Engineer: The target is the phosphocarrier protein HPr: MVKRKVVVVAKAGLHARPANLLTKEAQHFHSSVEISVGGSLYNAKSLIGILAAGVDCGTEIEVVCDGTDEKEACEAVTNLITGGMGE

The starting antibody Fv, numbered sequentially along each chain (H: heavy, L: light), is: VH: QVQLQESGPGLVKPSETLSLTCTVSGFSMSDSNLHWVRQAPGKGLEWLGVILSAIIAAYNTPFTSRLTISVDTSKNQFSLKLSSVTAADTAVYYCARQENNYLLHWGQGTLVTVSS VL: EIVLTQSPDFQSVTPKEKVTITCRASQSVQLALHWYQQKPDQSPKLLIKHASTLESGIPSRFSGSGSGTDFTLTINSLEAEDAATYYCQQGHDPLTTFGQGTKLEIK

Predicted structure:
Amino acid sequence: MVKRKVVVVAKAGLHARPANLLTKEAQHFHSSVEISVGGSLYNAKSLIGILAAGVDCGTEIEVVCDGTDEKEACEAVTNLITGGMGE
Amino acid sequence: QVQLQESGPGLVKPSETLSLTCTVSGFSMSDSNLHWVRQAPGKGLEWLGVILSAIIAAYNTPFTSRLTISVDTSKNQFSLKLSSVTAADTAVYYCARQENNYLLHWGQGTLVTVSS
Amino acid sequence: EIVLTQSPDFQSVTPKEKVTITCRASQSVQLALHWYQQKPDQSPKLLIKHASTLESGIPSRFSGSGSGTDFTLTINSLEAEDAATYYCQQGHDPLTTFGQGTKLEIK
Repeated sequence: MVKRKVVVVAKAGLHARPANLLTKEAQHFHSSVEISVGGSLYNAKSLIGILAAGVDCGTEIEVVCDGTDEKEACEAVTNLITGGMGE
Repeated sequence: QVQLQESGPGLVKPSETLSLTCTVSGFSMSDSNLHWVRQAPGKGLEWLGVILSAIIAAYNTPFTSRLTISVDTSKNQFSLKLSSVTAADTAVYYCARQENNYLLHWGQGTLVTVSS
Repeated sequence: EIVLTQSPDFQSVTPKEKVTITCRASQSVQLALHWYQQKPDQSPKLLIKHASTLESGIPSRFSGSGSGTDFTLTINSLEAEDAATYYCQQGHDPLTTFGQGTKLEIK
């Protein structure tokens, strides 16, 4: 299990297009990919899960990856988030 | 800043459809999760449903057959339609904006009475 | 559906007392349990988010604790203005729910 704290920098937060990009990136990996928001875990491979988390720009979240490719998954997902997800 | 305001008729006849509109400002509806919550006189808060990022609606189970939540982003409005109303649907109706997974911003509420 | 059960339903309280309100969830909501205050003819107001984090502008006499299924709201020296109804809310499930409420009145 690998965990990394990141701040969401996309202006739209994890809504609409950023949420779709995050979901697609997470789905490339065998590992489970979750985001922790205020201590609650949401499945990053689920668009509905990400939208329901209600994450706004400036929110600190934790990316939690667990599985055979957990290091690669965590790095890819956190780089996507810190890179602004196209925004 | 962030503002939400409910509007609609204060009186609705039994068996008809209750229609309410929430007009919003200070944020983008596609970047927000927006809720309807009601409160019958002297009773507690009852969650009705949410529209997630202007894309997906989810409803409280007892209301799935009667409730529709929709959005008009060009007017900065989202709406509630509740069909086949009875006296049990008399309540103050609130719209609210989610932040993270809690409801931070609330409208002032509007009373709807269901009566002949 | 995640059911939230508050206790007590009603409490008559004296200023300066410590007041404790509980919320139990029918299944784990982790830390996604939030507390609201509602005064007559007003919208609910967020007090505590994520079980224990005080919302900006809320007096420090309010505190929250718990995780999973058992949660507590504490008022550490009640003020007359704290007479209100208090609700817990879970944001763990997209189908969010509220507790039935706890009304505090001043003796």

Analyst: Every structure and effect here comes from computed predictions of the interface, not from measurement.

Engineer: What does the first round, H:S53→T in CDR-H2, do?

Analyst: It is predicted to be harmful. Serine hydrogen-bonds to target H15, whereas threonine only rests against it. Both carry a hydroxyl, so the added methyl may keep that group from lining up.

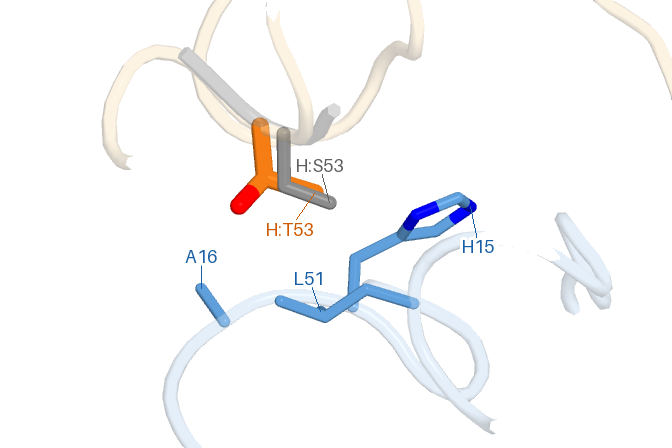
H:S53→T beside target H15, A16 and L51, with the old side chain gray, the new one orange and target residues blue. Each close-up shows one of several predicted models, with close polar atoms joined by dashes; only those that persist from model to model count as bonds in the text.

Engineer: And L:Q30→S, in CDR-L1?

Analyst: It ranks about the same, so the start remains our template, the best design so far. Glutamine lies against target S40 and bonds to the L41 backbone, while serine bonds to the G39 backbone. Nearby light-chain contacts are lost, but new ones, including a bond from L:H92 to target S40, may compensate.

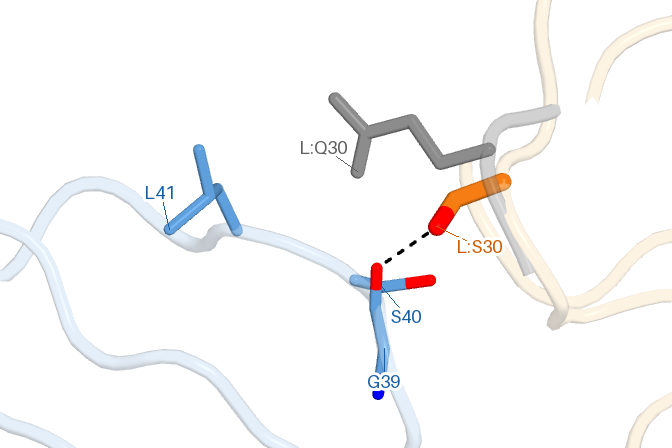
L:Q30→S with target G39, S40 and L41.

Engineer: How about L:H50→Q, in CDR-L2?

Analyst: The predicted effect is neutral, and the template stays. Histidine sits against target G38 and glutamine hardly reaches it, which suggests this contact contributes little.

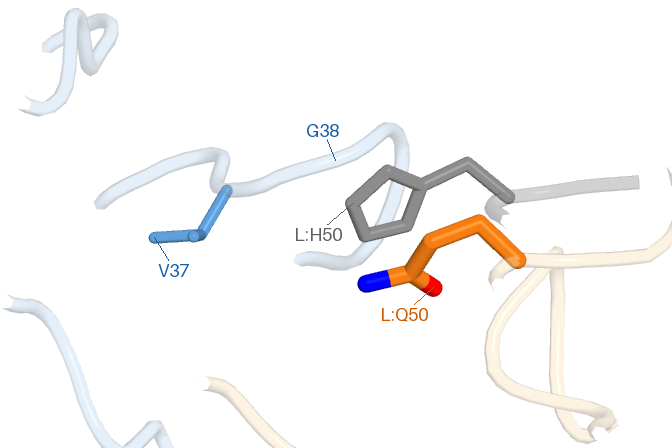
L:H50→Q near target V37 and G38.

Engineer: What happens with H:D31→Y, in CDR-H1?

Analyst: It is expected to help and joins the template. The contact with target A12 and the main-chain bond to target H15 persist, and tyrosine adds packing against target K11. The ring plausibly covers the hydrocarbon part of that lysine better than a short carboxylate can.

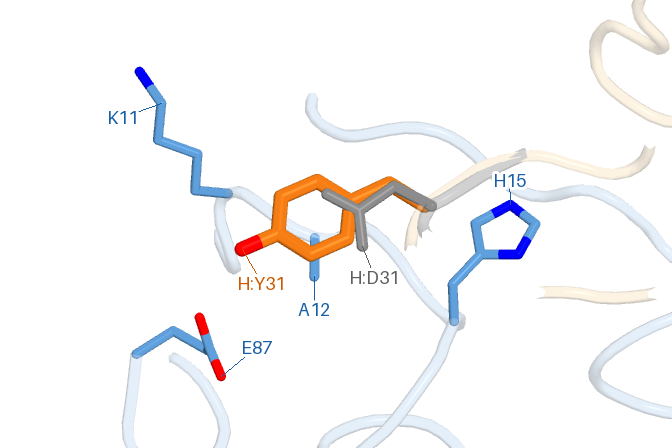
H:D31→Y among target K11, A12, H15 and E87.

Engineer: And a tyrosine on the light chain, L:Q30→Y?

Analyst: The calculation disfavors it. The ring still touches target S40, but loses the bond to the L41 backbone and, unlike serine, makes no substitute. The salt bridge from H:R97 to target D56 also disappears, so the cost may not be purely local.

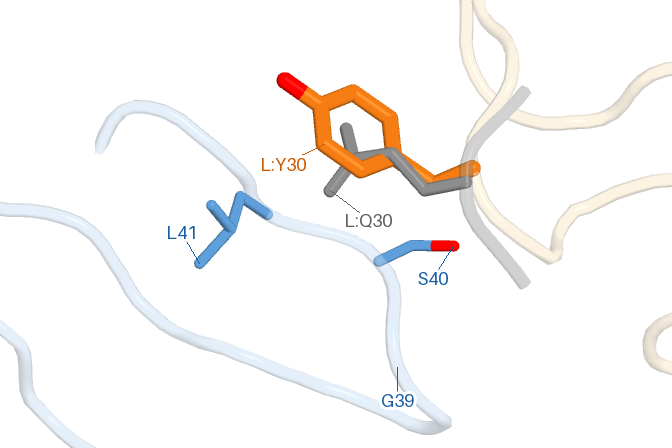
L:Q30→Y beside target G39, S40 and L41.

Engineer: What about reversing a charge in CDR-H3, with H:R97→E?

Analyst: It is expected to hurt. Arginine pairs with target D56, while glutamate finds no stable partner on the target. H:E99 already sits near that aspartate, so another negative charge probably adds repulsion. The template keeps arginine.

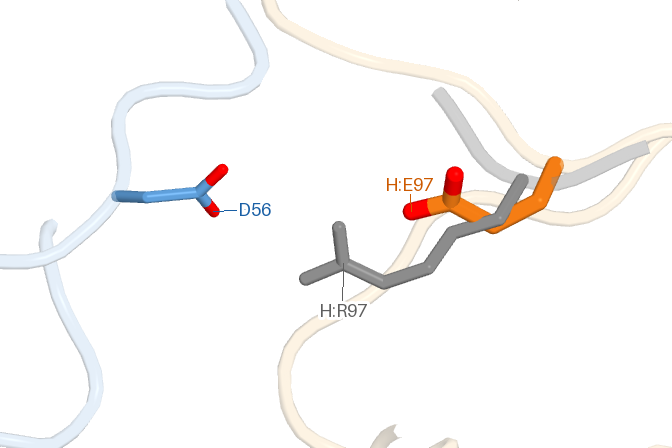
H:R97→E with target D56.

Engineer: How does H:S53→A fare?

Analyst: It ranks worse than the template. Alanine cannot make serine's bond to target H15 and only grazes H15, A16 and L51. Together with the threonine result, this points to a well-placed hydroxyl mattering here.

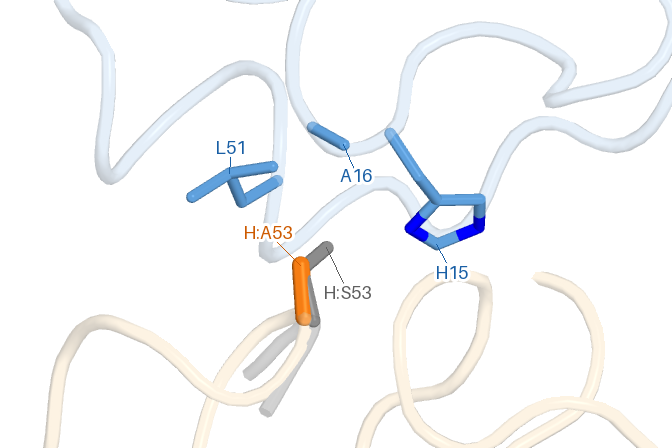
H:S53→A near target H15, A16 and L51.

Engineer: What does H:N101→Q do in CDR-H3?

Analyst: Its predicted effect is positive, and it is carried forward. Asparagine hydrogen-bonds to target Y42. Glutamine, one methylene longer, packs against target Y42 and A53 and bonds to the A53 backbone. Elsewhere, H:L52 meets target A52 and the L:L31 main chain bonds to target S40. The gains apparently outweigh losses that include the H:R97 salt bridge.

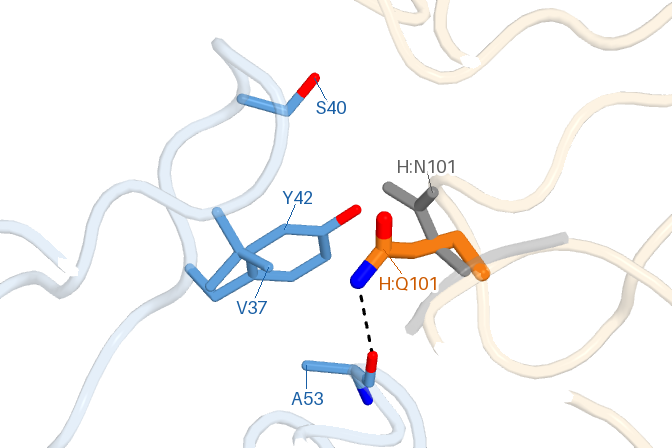
H:N101→Q among target V37, S40, Y42 and A53.

Engineer: And H:N33→F, in CDR-H1?

Analyst: It is predicted to be very harmful. Asparagine bonds to the backbone of target L51, in a helix. With phenylalanine the complex cannot be placed reliably, so there are no new contacts to interpret. A bulky ring unable to make that bond may simply not suit the site.

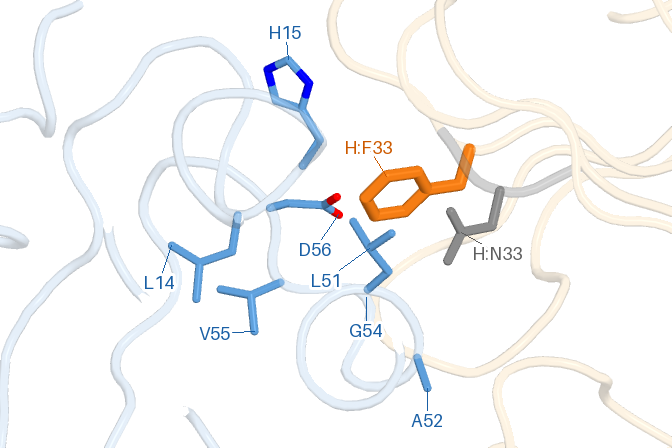
H:N33→F with nearby target residues including H15, L51 and A52.

Engineer: What comes of H:A58→L, in CDR-H2?

Analyst: The calculation favors it, and it enters the template. Alanine has no consistent target contact, and leucine only brushes target I48, which hardly explains the gain. The effect may be indirect: H:N100 gains bonds to target T59 and the D56 backbone, and H:Q101 now packs against target V37.

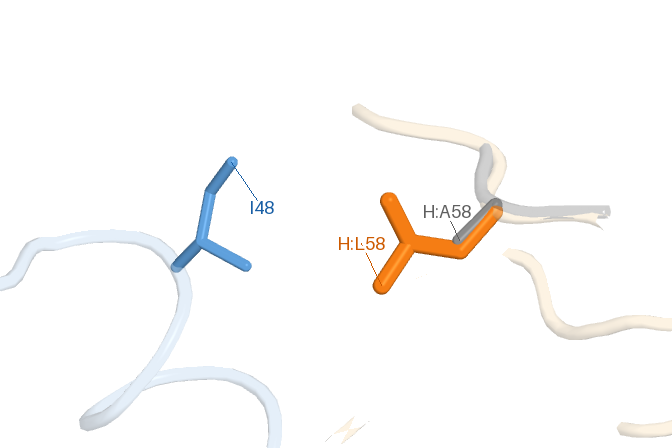
H:A58→L beside target I48.

Engineer: Suppose the asparagine goes back in, H:Q101→N?

Analyst: That ranks worse, so glutamine stays. Asparagine regains its bond to target Y42 but gives up target V37 and A53, and H:N100 loses its newly gained bonds. The H:R97 salt bridge returns without rescuing the design. Glutamine's reach thus seems useful with either residue at H:58.

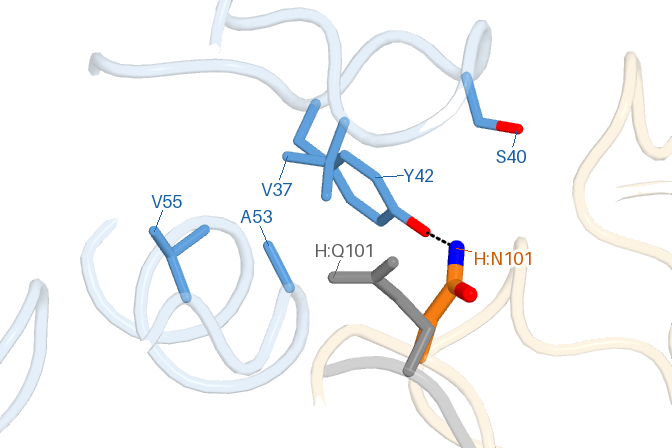
H:Q101→N among target V37, S40, Y42, A53 and V55.

Engineer: What about H:Y31→F?

Analyst: It is predicted to be harmless, with no gain, so tyrosine remains. Phenylalanine keeps the packing against target K11 and A12 and the main-chain bond to H15. The earlier benefit therefore probably comes from the ring, with little owed to the hydroxyl.

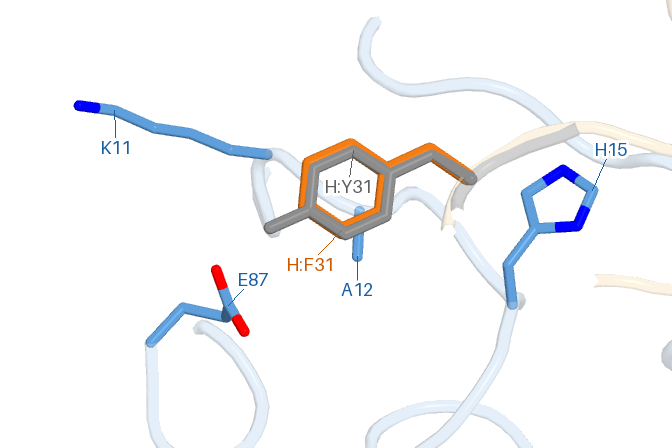
H:Y31→F with target K11, A12, H15 and E87.

Engineer: How does the round with L:Q30→T go?

Analyst: The predicted effect is negative. Threonine bonds to target S40 and the G39 backbone in place of L41, while the main chains of L:L31 and L:A32 lose their bonds to target S40. Serine made a similar shift harmlessly on an earlier template, so the contacts do not fully explain the difference.

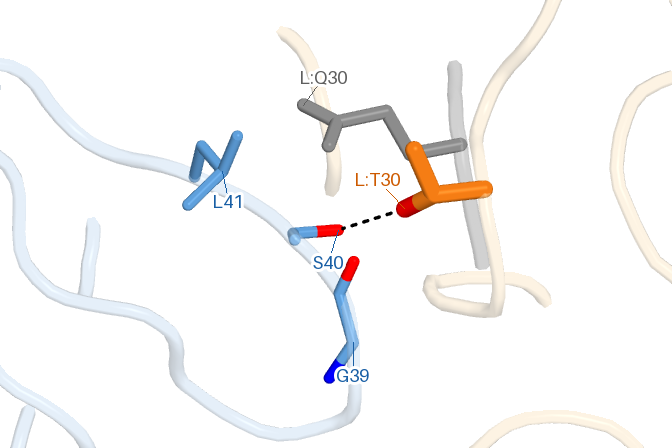
L:Q30→T near target G39, S40 and L41.

Engineer: And L:H50→Y?

Analyst: It is strongly disfavored. Either ring lies against target G38, and although H:N100 loses a bond to the target D56 backbone, the contacts do not account for so large a drop. Since glutamine is tolerated, tyrosine may be too big here.

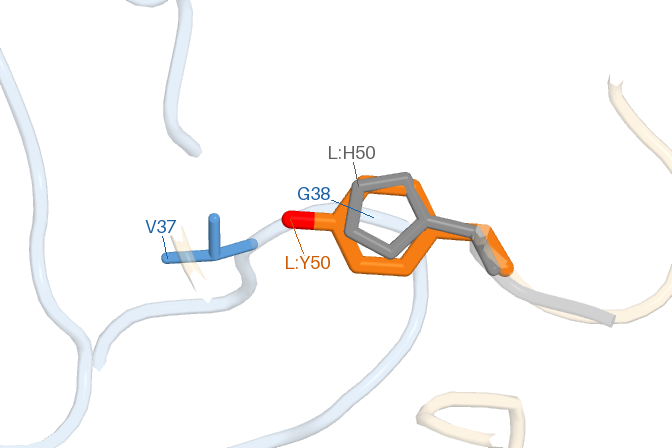
L:H50→Y beside target V37 and G38.

Engineer: What does the replacement H:S53→H do?

Analyst: It ranks far worse. Histidine presses against target H15 and L51 without serine's hydrogen bond. H:Y31 also loses its main-chain bond to target H15 and its contact with K11, suggesting that the extra bulk displaces the neighboring binder loop.

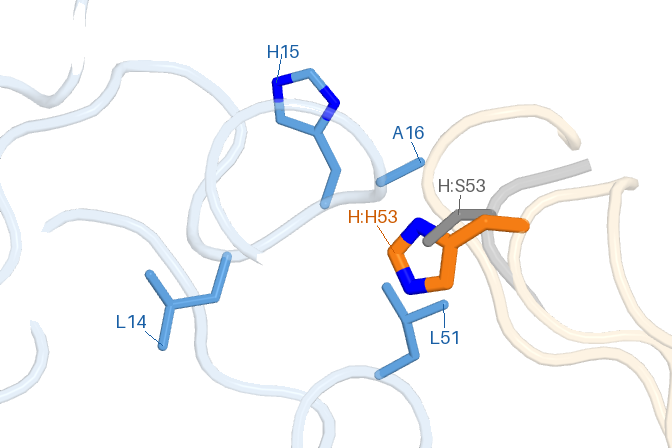
H:S53→H among target L14, H15, A16 and L51.

Engineer: How about L:H92→K, in CDR-L3?

Analyst: It is predicted to be helpful and becomes part of the template. Histidine only skims target L41 and Y42, whereas lysine bonds to the L41 backbone and lies against Y42. The L:G91 main chain also bonds to that tyrosine. A long, flexible donor seems better able to reach this strand, and no salt bridge appears.

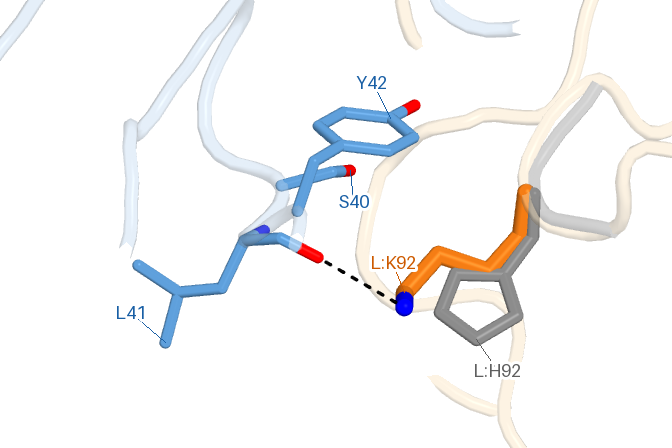
L:H92→K with target S40, L41 and Y42.

Engineer: And L:L31→K, in CDR-L1?

Analyst: The ranking is essentially unchanged, and leucine stays. Both residues touch target G39 and bond to target S40 through their own main chain, which may be why the side chain matters little in this swap.

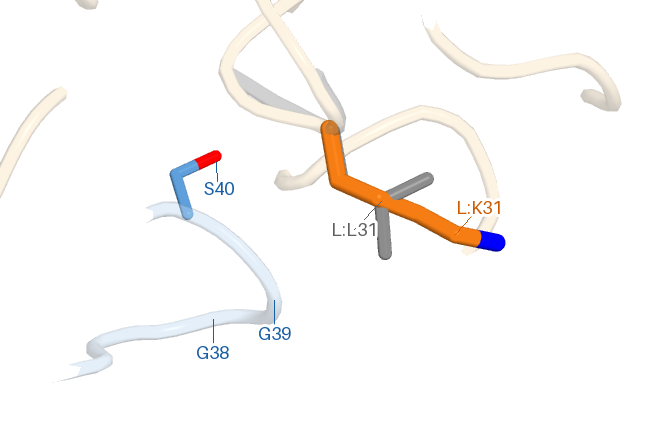
L:L31→K near target G38, G39 and S40.

Engineer: What about H:M29→L, in CDR-H1?

Analyst: It is expected neither to help nor to hurt, so methionine is kept. Neither residue makes lasting contact with the target, and the two are similar in size and hydrophobicity.

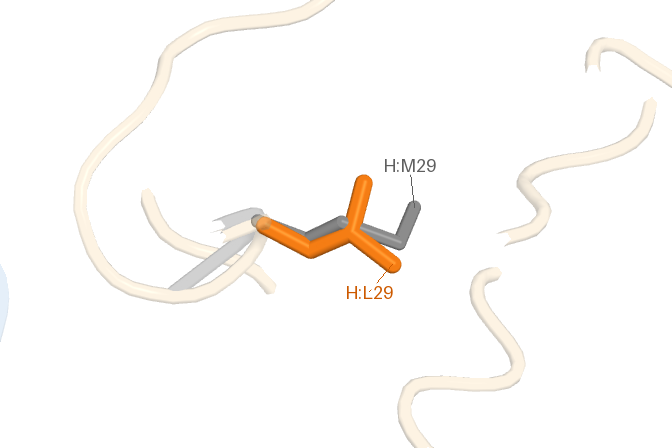
H:M29→L, with no target residue close enough to be drawn.

Engineer: Which design ranks best overall?

Analyst: The one carrying H:D31→Y, H:A58→L, H:N101→Q and L:H92→K. It ranks far better than the start, and its interface is predicted with confidence.

Its sequence is: VH: QVQLQESGPGLVKPSETLSLTCTVSGFSMSYSNLHWVRQAPGKGLEWLGVILSAIIALYNTPFTSRLTISVDTSKNQFSLKLSSVTAADTAVYYCARQENQYLLHWGQGTLVTVSS VL: EIVLTQSPDFQSVTPKEKVTITCRASQSVQLALHWYQQKPDQSPKLLIKHASTLESGIPSRFSGSGSGTDFTLTINSLEAEDAATYYCQQGKDPLTTFGQGTKLEIK

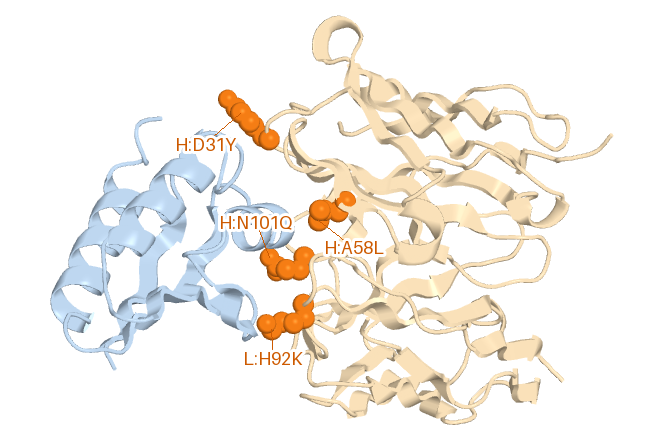
The whole final complex, with the target pale blue, the binder pale orange and side chains that differ from the start as orange spheres.

Engineer: So what does this target want from a binder?

Analyst: The predictions favor polar side chains of suitable length that bond to its backbone. Along the target helix, H:N33 meets L51, H:Q98 meets A52 and H:Q101 meets A53. On the target strand, L:Q30 and L:K92 both reach L41. H:N100 engages target G54, D56 and T59, though neither it nor H:Q98 is varied here.

Around target H15, the predictions prefer a small hydroxyl, serine, at H:53 and an aromatic ring at H:31 against target A12. Leucine is favored over alanine at H:58, perhaps indirectly. There is some latitude at H:29 and L:31.

They most strongly disfavor phenylalanine at H:33, histidine at H:53 and tyrosine at L:50, all of which add bulk. They also argue against alanine or threonine at H:53, tyrosine or threonine at L:30, and a negative charge at H:97 near target D56.